Designing a minibinder for the ribonuclease P protein component

The starting design is a 69-residue minibinder with three helices, set against the ribonuclease P protein component from Nitrosomonadales.

Target sequence: MGSEPNKVATLPRSFRLSRQQGFTRILQVKARTNSWFAVHTKANVSGHARLGISVSKRVLPAATQRNKVKRLIRECFRRNARCGLTNDVVIRLRKPLVDKKDIAIARVALNESLISVLATK

Starting design: GKEELIKEIKENIKIILEEDPDFEFLPEDDPKYMGAEEFLSNLLESAKNEDQAEEALEIVKILKDFILQ

Here is the predicted structure of the unmutated complex.
């Protein structure tokens, strides 16, 4: 009799996929873009800022260079999270970023994008 | 059928992992980040019938297209 409702075995199958579905919805949101980064943002249910990063082999073949850019992204994100950012944010590297001068410019541009997200509303 | 959908999901997963193996995932209901291989393995495991396999295939195609931009 009480066997019908909302036990794990009776939950809709889409409920079990909701984690991945929630993630893919942010990928379809129009990005704020600059020369190096696409920044996708979406309100989340957790109330805490969370970060996804895509730095593909197609854009940066060398793993050490990809890790360098990922660290840059994480640092920018952490600073903005401490300042009150509460969105889910996915950041994708759009083109090769290796030269130190470009890295410095890209860091500023990324930070401006995240500040813009924080300041919206 | 389901078997054909699963094969297609696996083909797309292979491309994703080859191209961006370090992609970090944000599980909606879990504060813990998940590596690409674990995320995609869980997705494949959750596709237990044809409808779920169709939905899982849509998810991997969206991710693949995003990574290959």
């Amino acid at each position: 009799m009480g066997s019908e409702p909302n036990k794990v075995a009776t939950l809709p199958r889409s409920f079990r996929l909701s984690r991945q579905q929630g993630f893919t919805r942010i990928l379809q949101v129009k990005a704020r873009t600059n020369s190096w980064f696409a920044v996708h943002t979406k309100a989340n249910v957790s109330g805490h800022a969370r970060l996804g990063i895509s730095v593909s082999k197609r854009v940066l073949p060398a793993a050490t260079q990809r890790n360098k850019v990922k660290r840059l992204i994480r640092e920018c994100f952490r600073r903005n999270a401490r300042c009150g950012l509460t969105n889910d944010v996915v950041i994708r590297l759009r083109k090769p970023l290796v030269d130190k001068k470009d890295i410095a410019i890209a860091r500023v541009a990324l930070n401006e994008s995240l500040i813009s997200v924080l300041a919206t509303k | 059928g389901k078997e054909e959908l699963i094969k297609e999901i696996k083909e797309n997963i292979k491309i994703i992992l080859e191209e961006d193996p370090d992609f970090e995932f944000l599980p909606e209901d879990d504060p813990k980040y998940m590596g690409a291989e674990e995320f995609l393995s869980n997705l494949l495991e959750s596709a237990k019938n044809e409808d779920q396999a169709e939905e899982a295939l849509e998810i991997v195609k969206i991710l693949k297209d995003f990574i290959l931009q």

The binder's long loop after helix 1 runs along the target's R50 to S54 strand, with acidic side chains reaching target R19, K70 and R74. Helices 2 and 3 rest on the target's helical stretch from L17 to Q28, and the end of helix 3 meets its strands at H40, V90 and R92. All structures here, and all verdicts on binding, come from computation rather than measurement. Each candidate is built from and compared with the best design so far, called the reference.

The first candidate changes L to I at position 26 and Q to L at position 52, and is predicted to weaken binding greatly. In the reference, loop residue L26 lies against target F23, R50, L51, G52 and D88, while Q52 in helix 3 touches target L17. The candidate cannot be placed reliably, so its contacts offer no explanation.

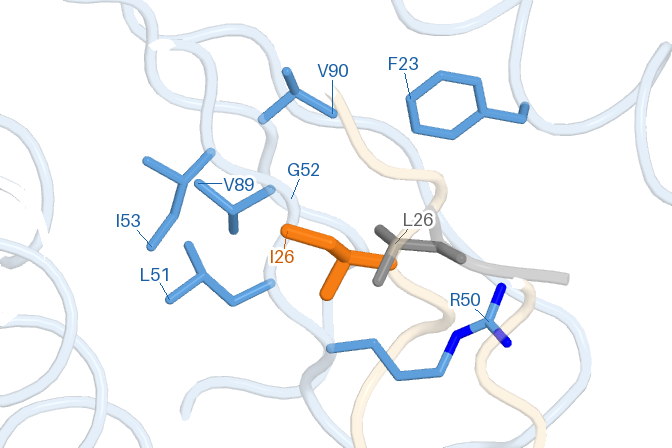
L to I at position 26, overlaid on the reference pose near target F23, R50 and L51, with the old side chain gray, the new one orange and target residues blue. In every panel, a dashed line is a polar contact in that particular model; some don't hold up in repeat predictions, and the text doesn't count them.

Changing D to Q at position 22 and F to E at position 66 is predicted to be strongly deleterious. Binder D22 forms a salt bridge with target K70, and F66 covers target L27, H40, V90 and R92. No dependable pose remains. Removing the loop's charge or putting a charge on a partly hydrophobic patch could each be responsible.

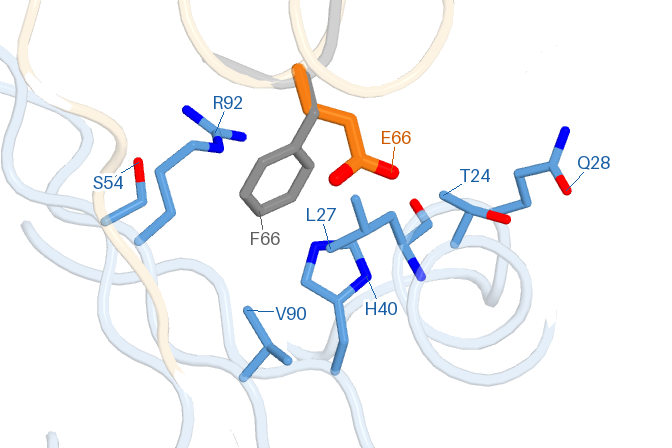
F to E at position 66, overlaid on the reference pose near target L27, H40, V90 and R92.

Shortening E to D at position 19, in helix 1, is predicted to weaken binding. Aspartate keeps the hydrogen bonds to the backbone of target K57 and R58 but loses target S56, suggesting that reach matters even when charge is conserved.

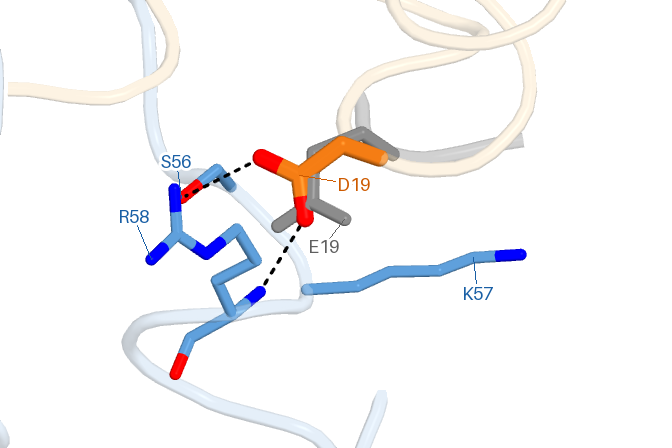
E to D at position 19, beside target S56, K57 and R58.

The next candidate combines L to E at position 26, E to P at position 28, K to E at position 48 and I to T at position 59, and is predicted to be deleterious. E26 trades its packing for a backbone hydrogen bond to target L51. P28 meets target R50, E48 pairs with target R13, and T59 hydrogen-bonds to target Q21 while leaving Q20. The whole binder shifts, and no single change can be blamed.

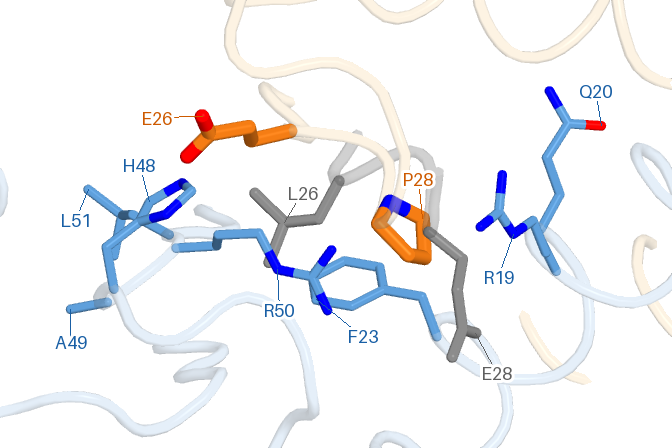
L to E at position 26 and E to P at position 28, near target F23, R50 and L51.

Weaker binding is predicted for F to I at position 23. The binder's ring touches target F23, I53 and S54, whereas isoleucine retains only S54, and the pose moves. The shorter, branched side chain probably cannot span the gap between the target's helix and strand.

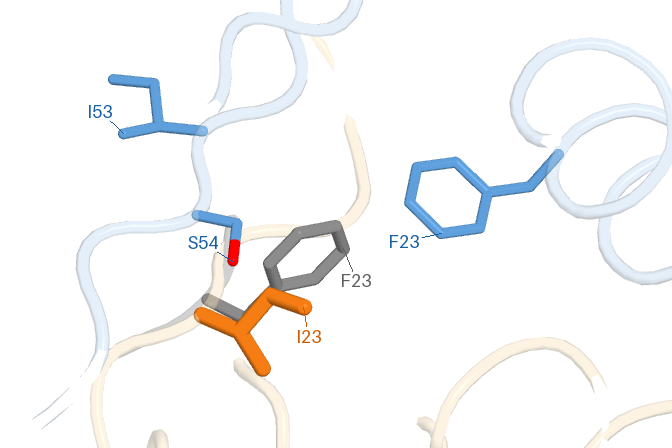
F to I at position 23, with target F23, I53 and S54.

On its own, L to E at position 26 is predicted to be neutral, and the reference stands. Leucine's packing disappears, but the backbones of binder E26 and E24 now hydrogen-bond to target L51 and I53, which may compensate. This change alone therefore does not account for the earlier combination's loss.

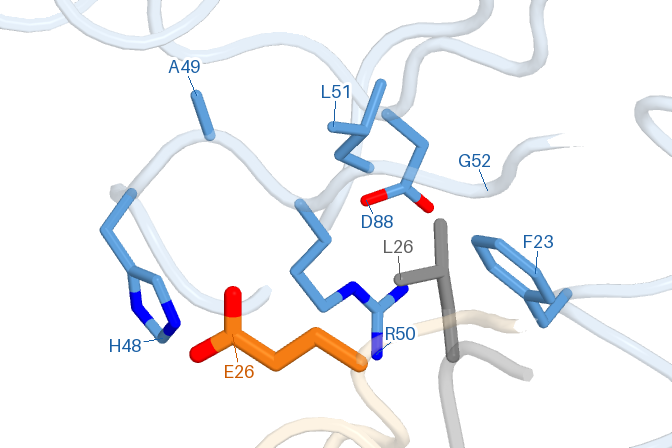
L to E at position 26, with target F23, R50, L51 and D88.

Together, F to M at position 23, L to I at position 26, E to G at position 28 and L to I at position 63 are predicted to strengthen binding. M23 still spans target F23 and S54, I26 keeps all of leucine's partners, and I63 stays peripheral. The G28 backbone gains a hydrogen bond to target R50, and that of E24 gains one to target I53. The loop may fit the strand better, though the credit cannot be divided. All four changes enter the reference.

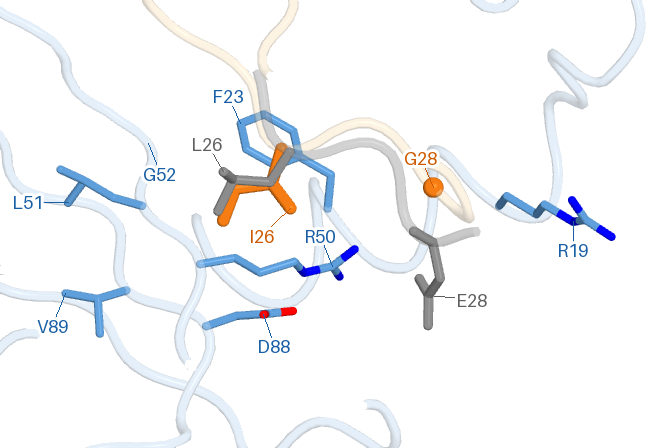
L to I at position 26 and E to G at position 28, near target F23, R50 and L51.

Lengthening D to E at position 20 is predicted to weaken binding. This loop residue keeps its hydrogen bond to target S54 and adds one to the V55 backbone, but binder M23 loses target F23 and binder I26 loses target G52. The extra length may dislodge the loop farther along.

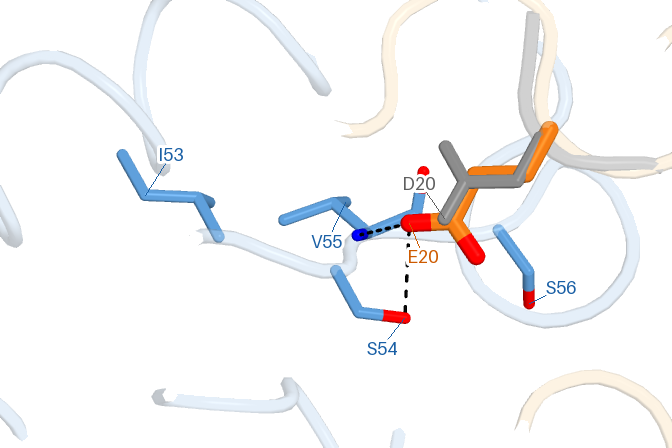
D to E at position 20, beside target S54, V55 and S56.

Pairing P to W at position 21 with E to K at position 24 is predicted to be highly deleterious. Position 21 moves from target K57 to S54. Position 24 loses its salt bridges to target K70 and R74 and its backbone bond to I53. Charge repulsion is a plausible cause, although the bulky tryptophan may contribute.

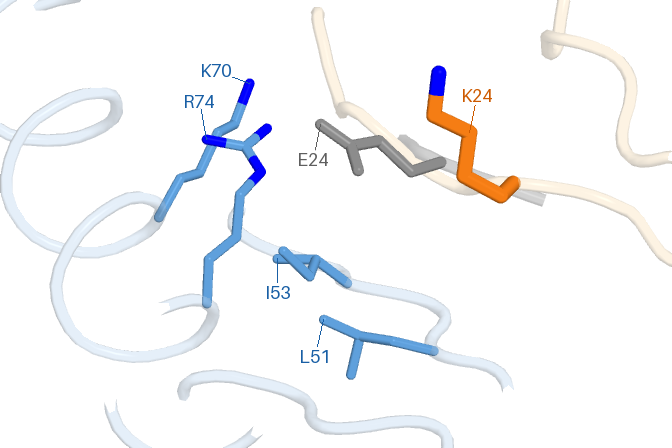
E to K at position 24, with target I53, K70 and R74.

A candidate with I to E at position 26, P to G at position 27, G to P at position 28 and Q to G at position 52 is predicted to weaken binding severely. The reference's contacts here, around target R50 and L17, give way to an uncertain pose. Moving proline and glycine may reshape the loop, and glycine may destabilize helix 3.

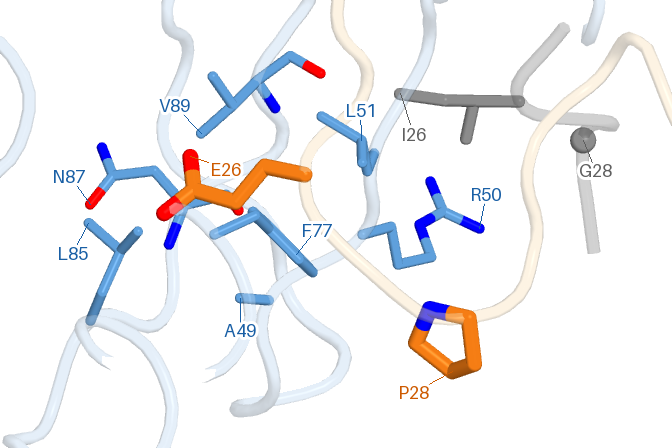
I to E at position 26 and G to P at position 28, overlaid on the reference pose near target R50 and L51.

Combining I to E at position 26 with P to Y at position 27 is predicted to be strongly deleterious. E26 again exchanges packing for hydrogen bonding to target L51, while Y27 only grazes target Q20. Binder M23 loses target F23, and G28 its bond to target R50. Since glutamate was tolerated in the starting design, the tyrosine or the revised loop may make the difference.

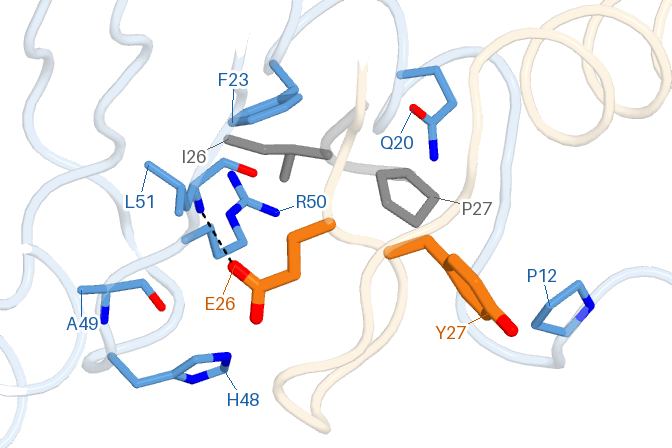
I to E at position 26 and P to Y at position 27, near target Q20, R50 and L51.

In helix 2, N to S at position 42 is predicted to be beneficial. Asparagine rests against target F15, whereas serine hydrogen-bonds to target Q20, and binder P31 also picks up target H48. A small hydroxyl side chain seems well matched to the glutamine's amide. S42 joins the reference.

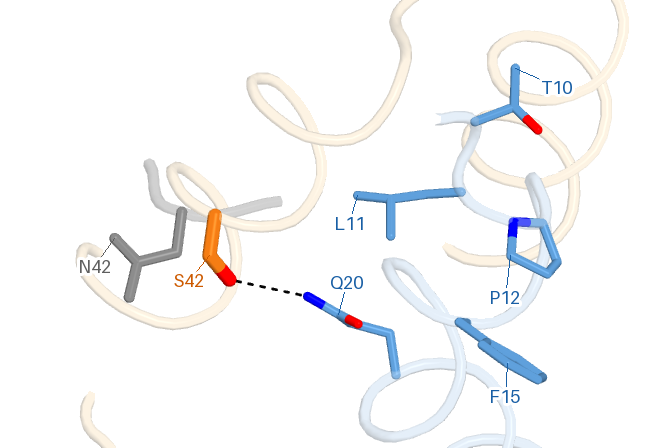
N to S at position 42, with target F15 and Q20.

Changing M to Y at position 23 is predicted to weaken binding greatly. Tyrosine keeps target S54 but loses target F23, and binder I26 loses target F23 and D88. Phenylalanine fitted here, so the added hydroxyl is a likelier problem than the ring. Like isoleucine, tyrosine fails to link helix and strand.

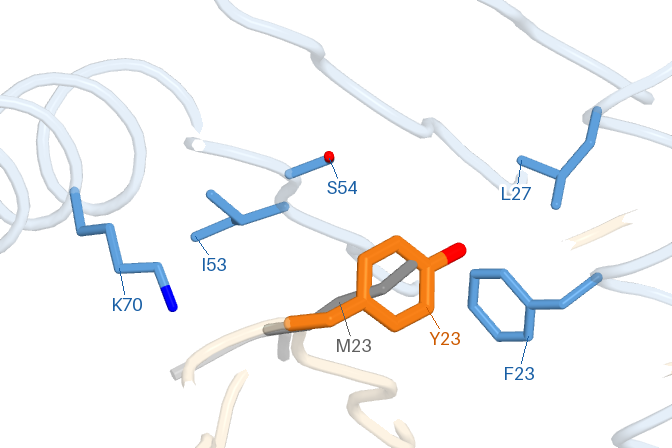
M to Y at position 23, with target F23, I53 and S54.

Much weaker binding is predicted when D to N at position 20, Y to W at position 33, S to Y at position 46 and F to N at position 66 come together. In the reference, D20 hydrogen-bonds to target S54, S46 sits against target R16 and L17, F66 covers target L27 and V90, and Y33 makes little contact. No reliable pose emerges; crowding at 46 and lost hydrophobic packing at 66 are possible causes.

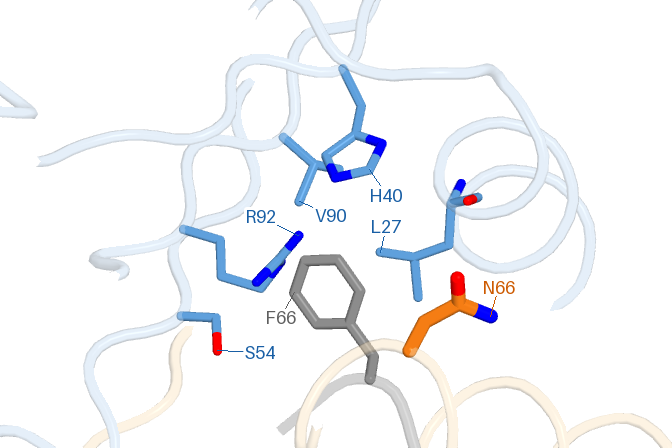
F to N at position 66, with target L27, H40, V90 and R92.

Changing F to Y at position 25 and K to E at position 48 is predicted to strengthen binding. Either ring at 25 rests on target F23. K48 only brushes target R16, but E48 forms salt bridges with target R13 and R16. Charge complementarity is the more visible explanation, though neither change is tested alone. Both pass into the reference.

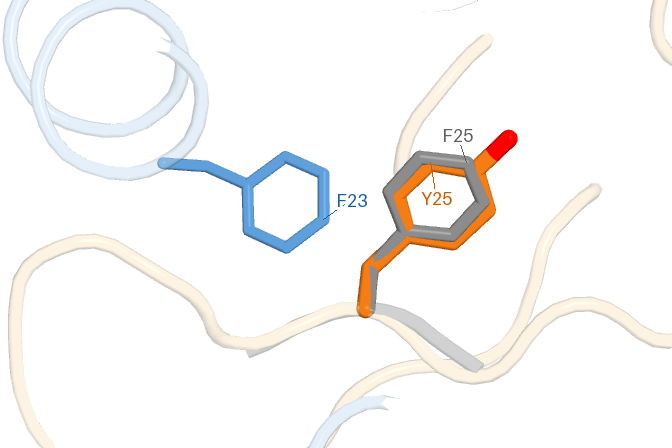
F to Y at position 25, against target F23.

By itself, Q to L at position 52 is predicted to be severely deleterious. Glutamine only skims target R13 and L17, yet leucine leaves no trustworthy pose, a result the contacts do not explain. It does suggest that this change could account for the first candidate's loss.

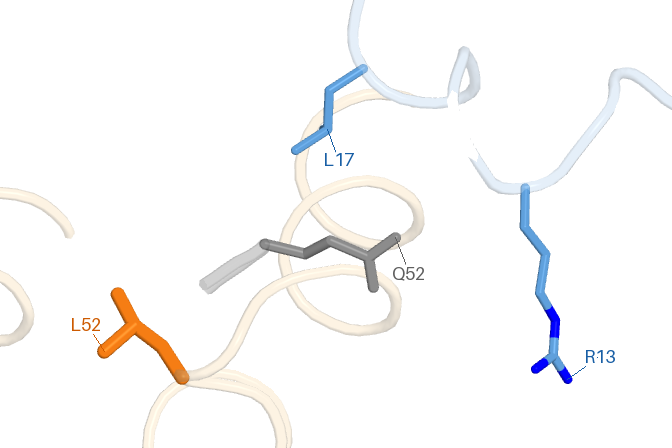
Q to L at position 52, overlaid on the reference pose near target R13 and L17.

Taken together, K to L at position 32, E to R at position 45, E to T at position 48 and A to M at position 56 are predicted to weaken binding sharply. Of the original residues, only E48 engages the target firmly, and the candidate has no clear placement. Removing two acids and adding arginine probably suits the basic patch at target R13 and R16 poorly.

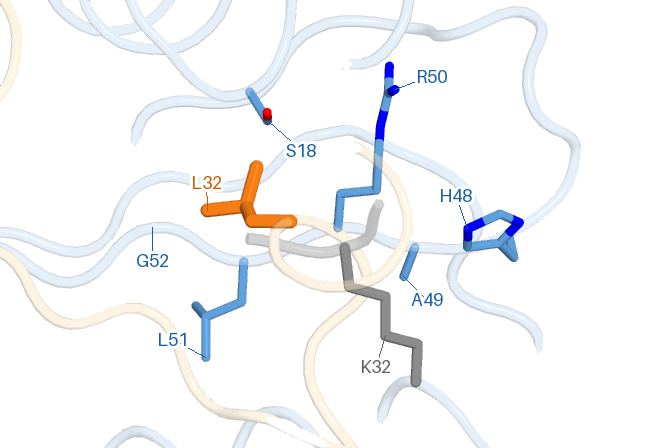
K to L at position 32, near target R50 and L51.

Combining E to Y at position 24, I to L at position 26, L to M at position 43 and I to L at position 67 is predicted to be highly deleterious. Y24 keeps the backbone bond to target I53 but forfeits the salt bridges to K70 and R74. L26 repacks against target F23, I26 and R50, M43 adds target L17, and L67 remains marginal. The lost charge is a likely contributor, but it is not isolated.

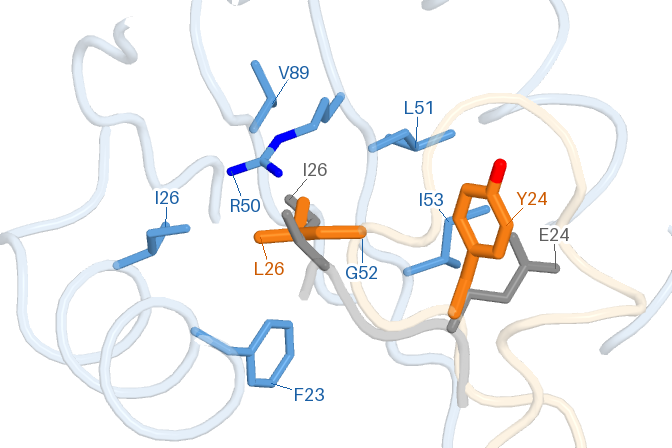
E to Y at position 24 and I to L at position 26, near target F23, R50, L51 and I53.

The best design overall carries M23, Y25, I26, G28, S42, E48 and I63, and is predicted to bind far better than the starting design.

Final design: GKEELIKEIKENIKIILEEDPDMEYIPGDDPKYMGAEEFLSSLLESAENEDQAEEALEIVKIIKDFILQ

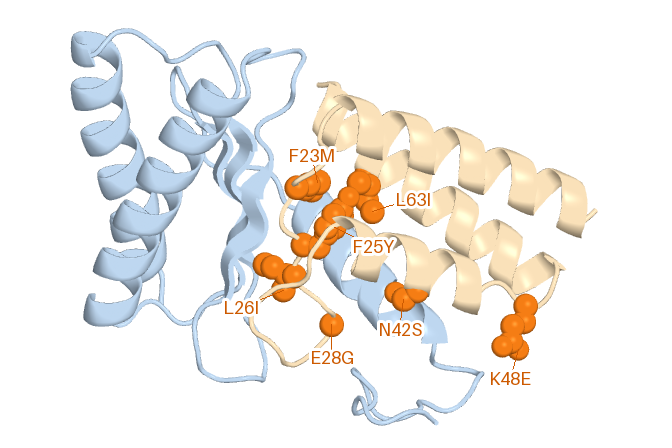
The final complex, with the target pale blue, the binder pale orange and side chains that differ from the start as orange spheres.

For this target, the predictions favor acidic side chains facing its basic surface: binder E19 at target R58, D22 and E24 at target K70, E24 also at R74, D29 at target R19, and E48 at target R13 and R16. Length matters too, with glutamate preferred at 19 and aspartate at 20. The loop does best with its backbone bonded to the target strand and with methionine or phenylalanine at 23, reaching both target F23 and S54. An aromatic residue at 25 and isoleucine at 26 add packing, although 26 can be more tolerant. On the helices, the favored design has serine at 42 for target Q20 and hydrophobic residues at 59, 62, 63 and 66 over the surface around target T24, L27 and V90.

The predictions argue against isoleucine or tyrosine at 23 and leucine at 52. More tentatively, because these changes come only in combinations, they disfavor removing the acids at 22, 24 or 48, replacing proline at 27, and making position 66 polar.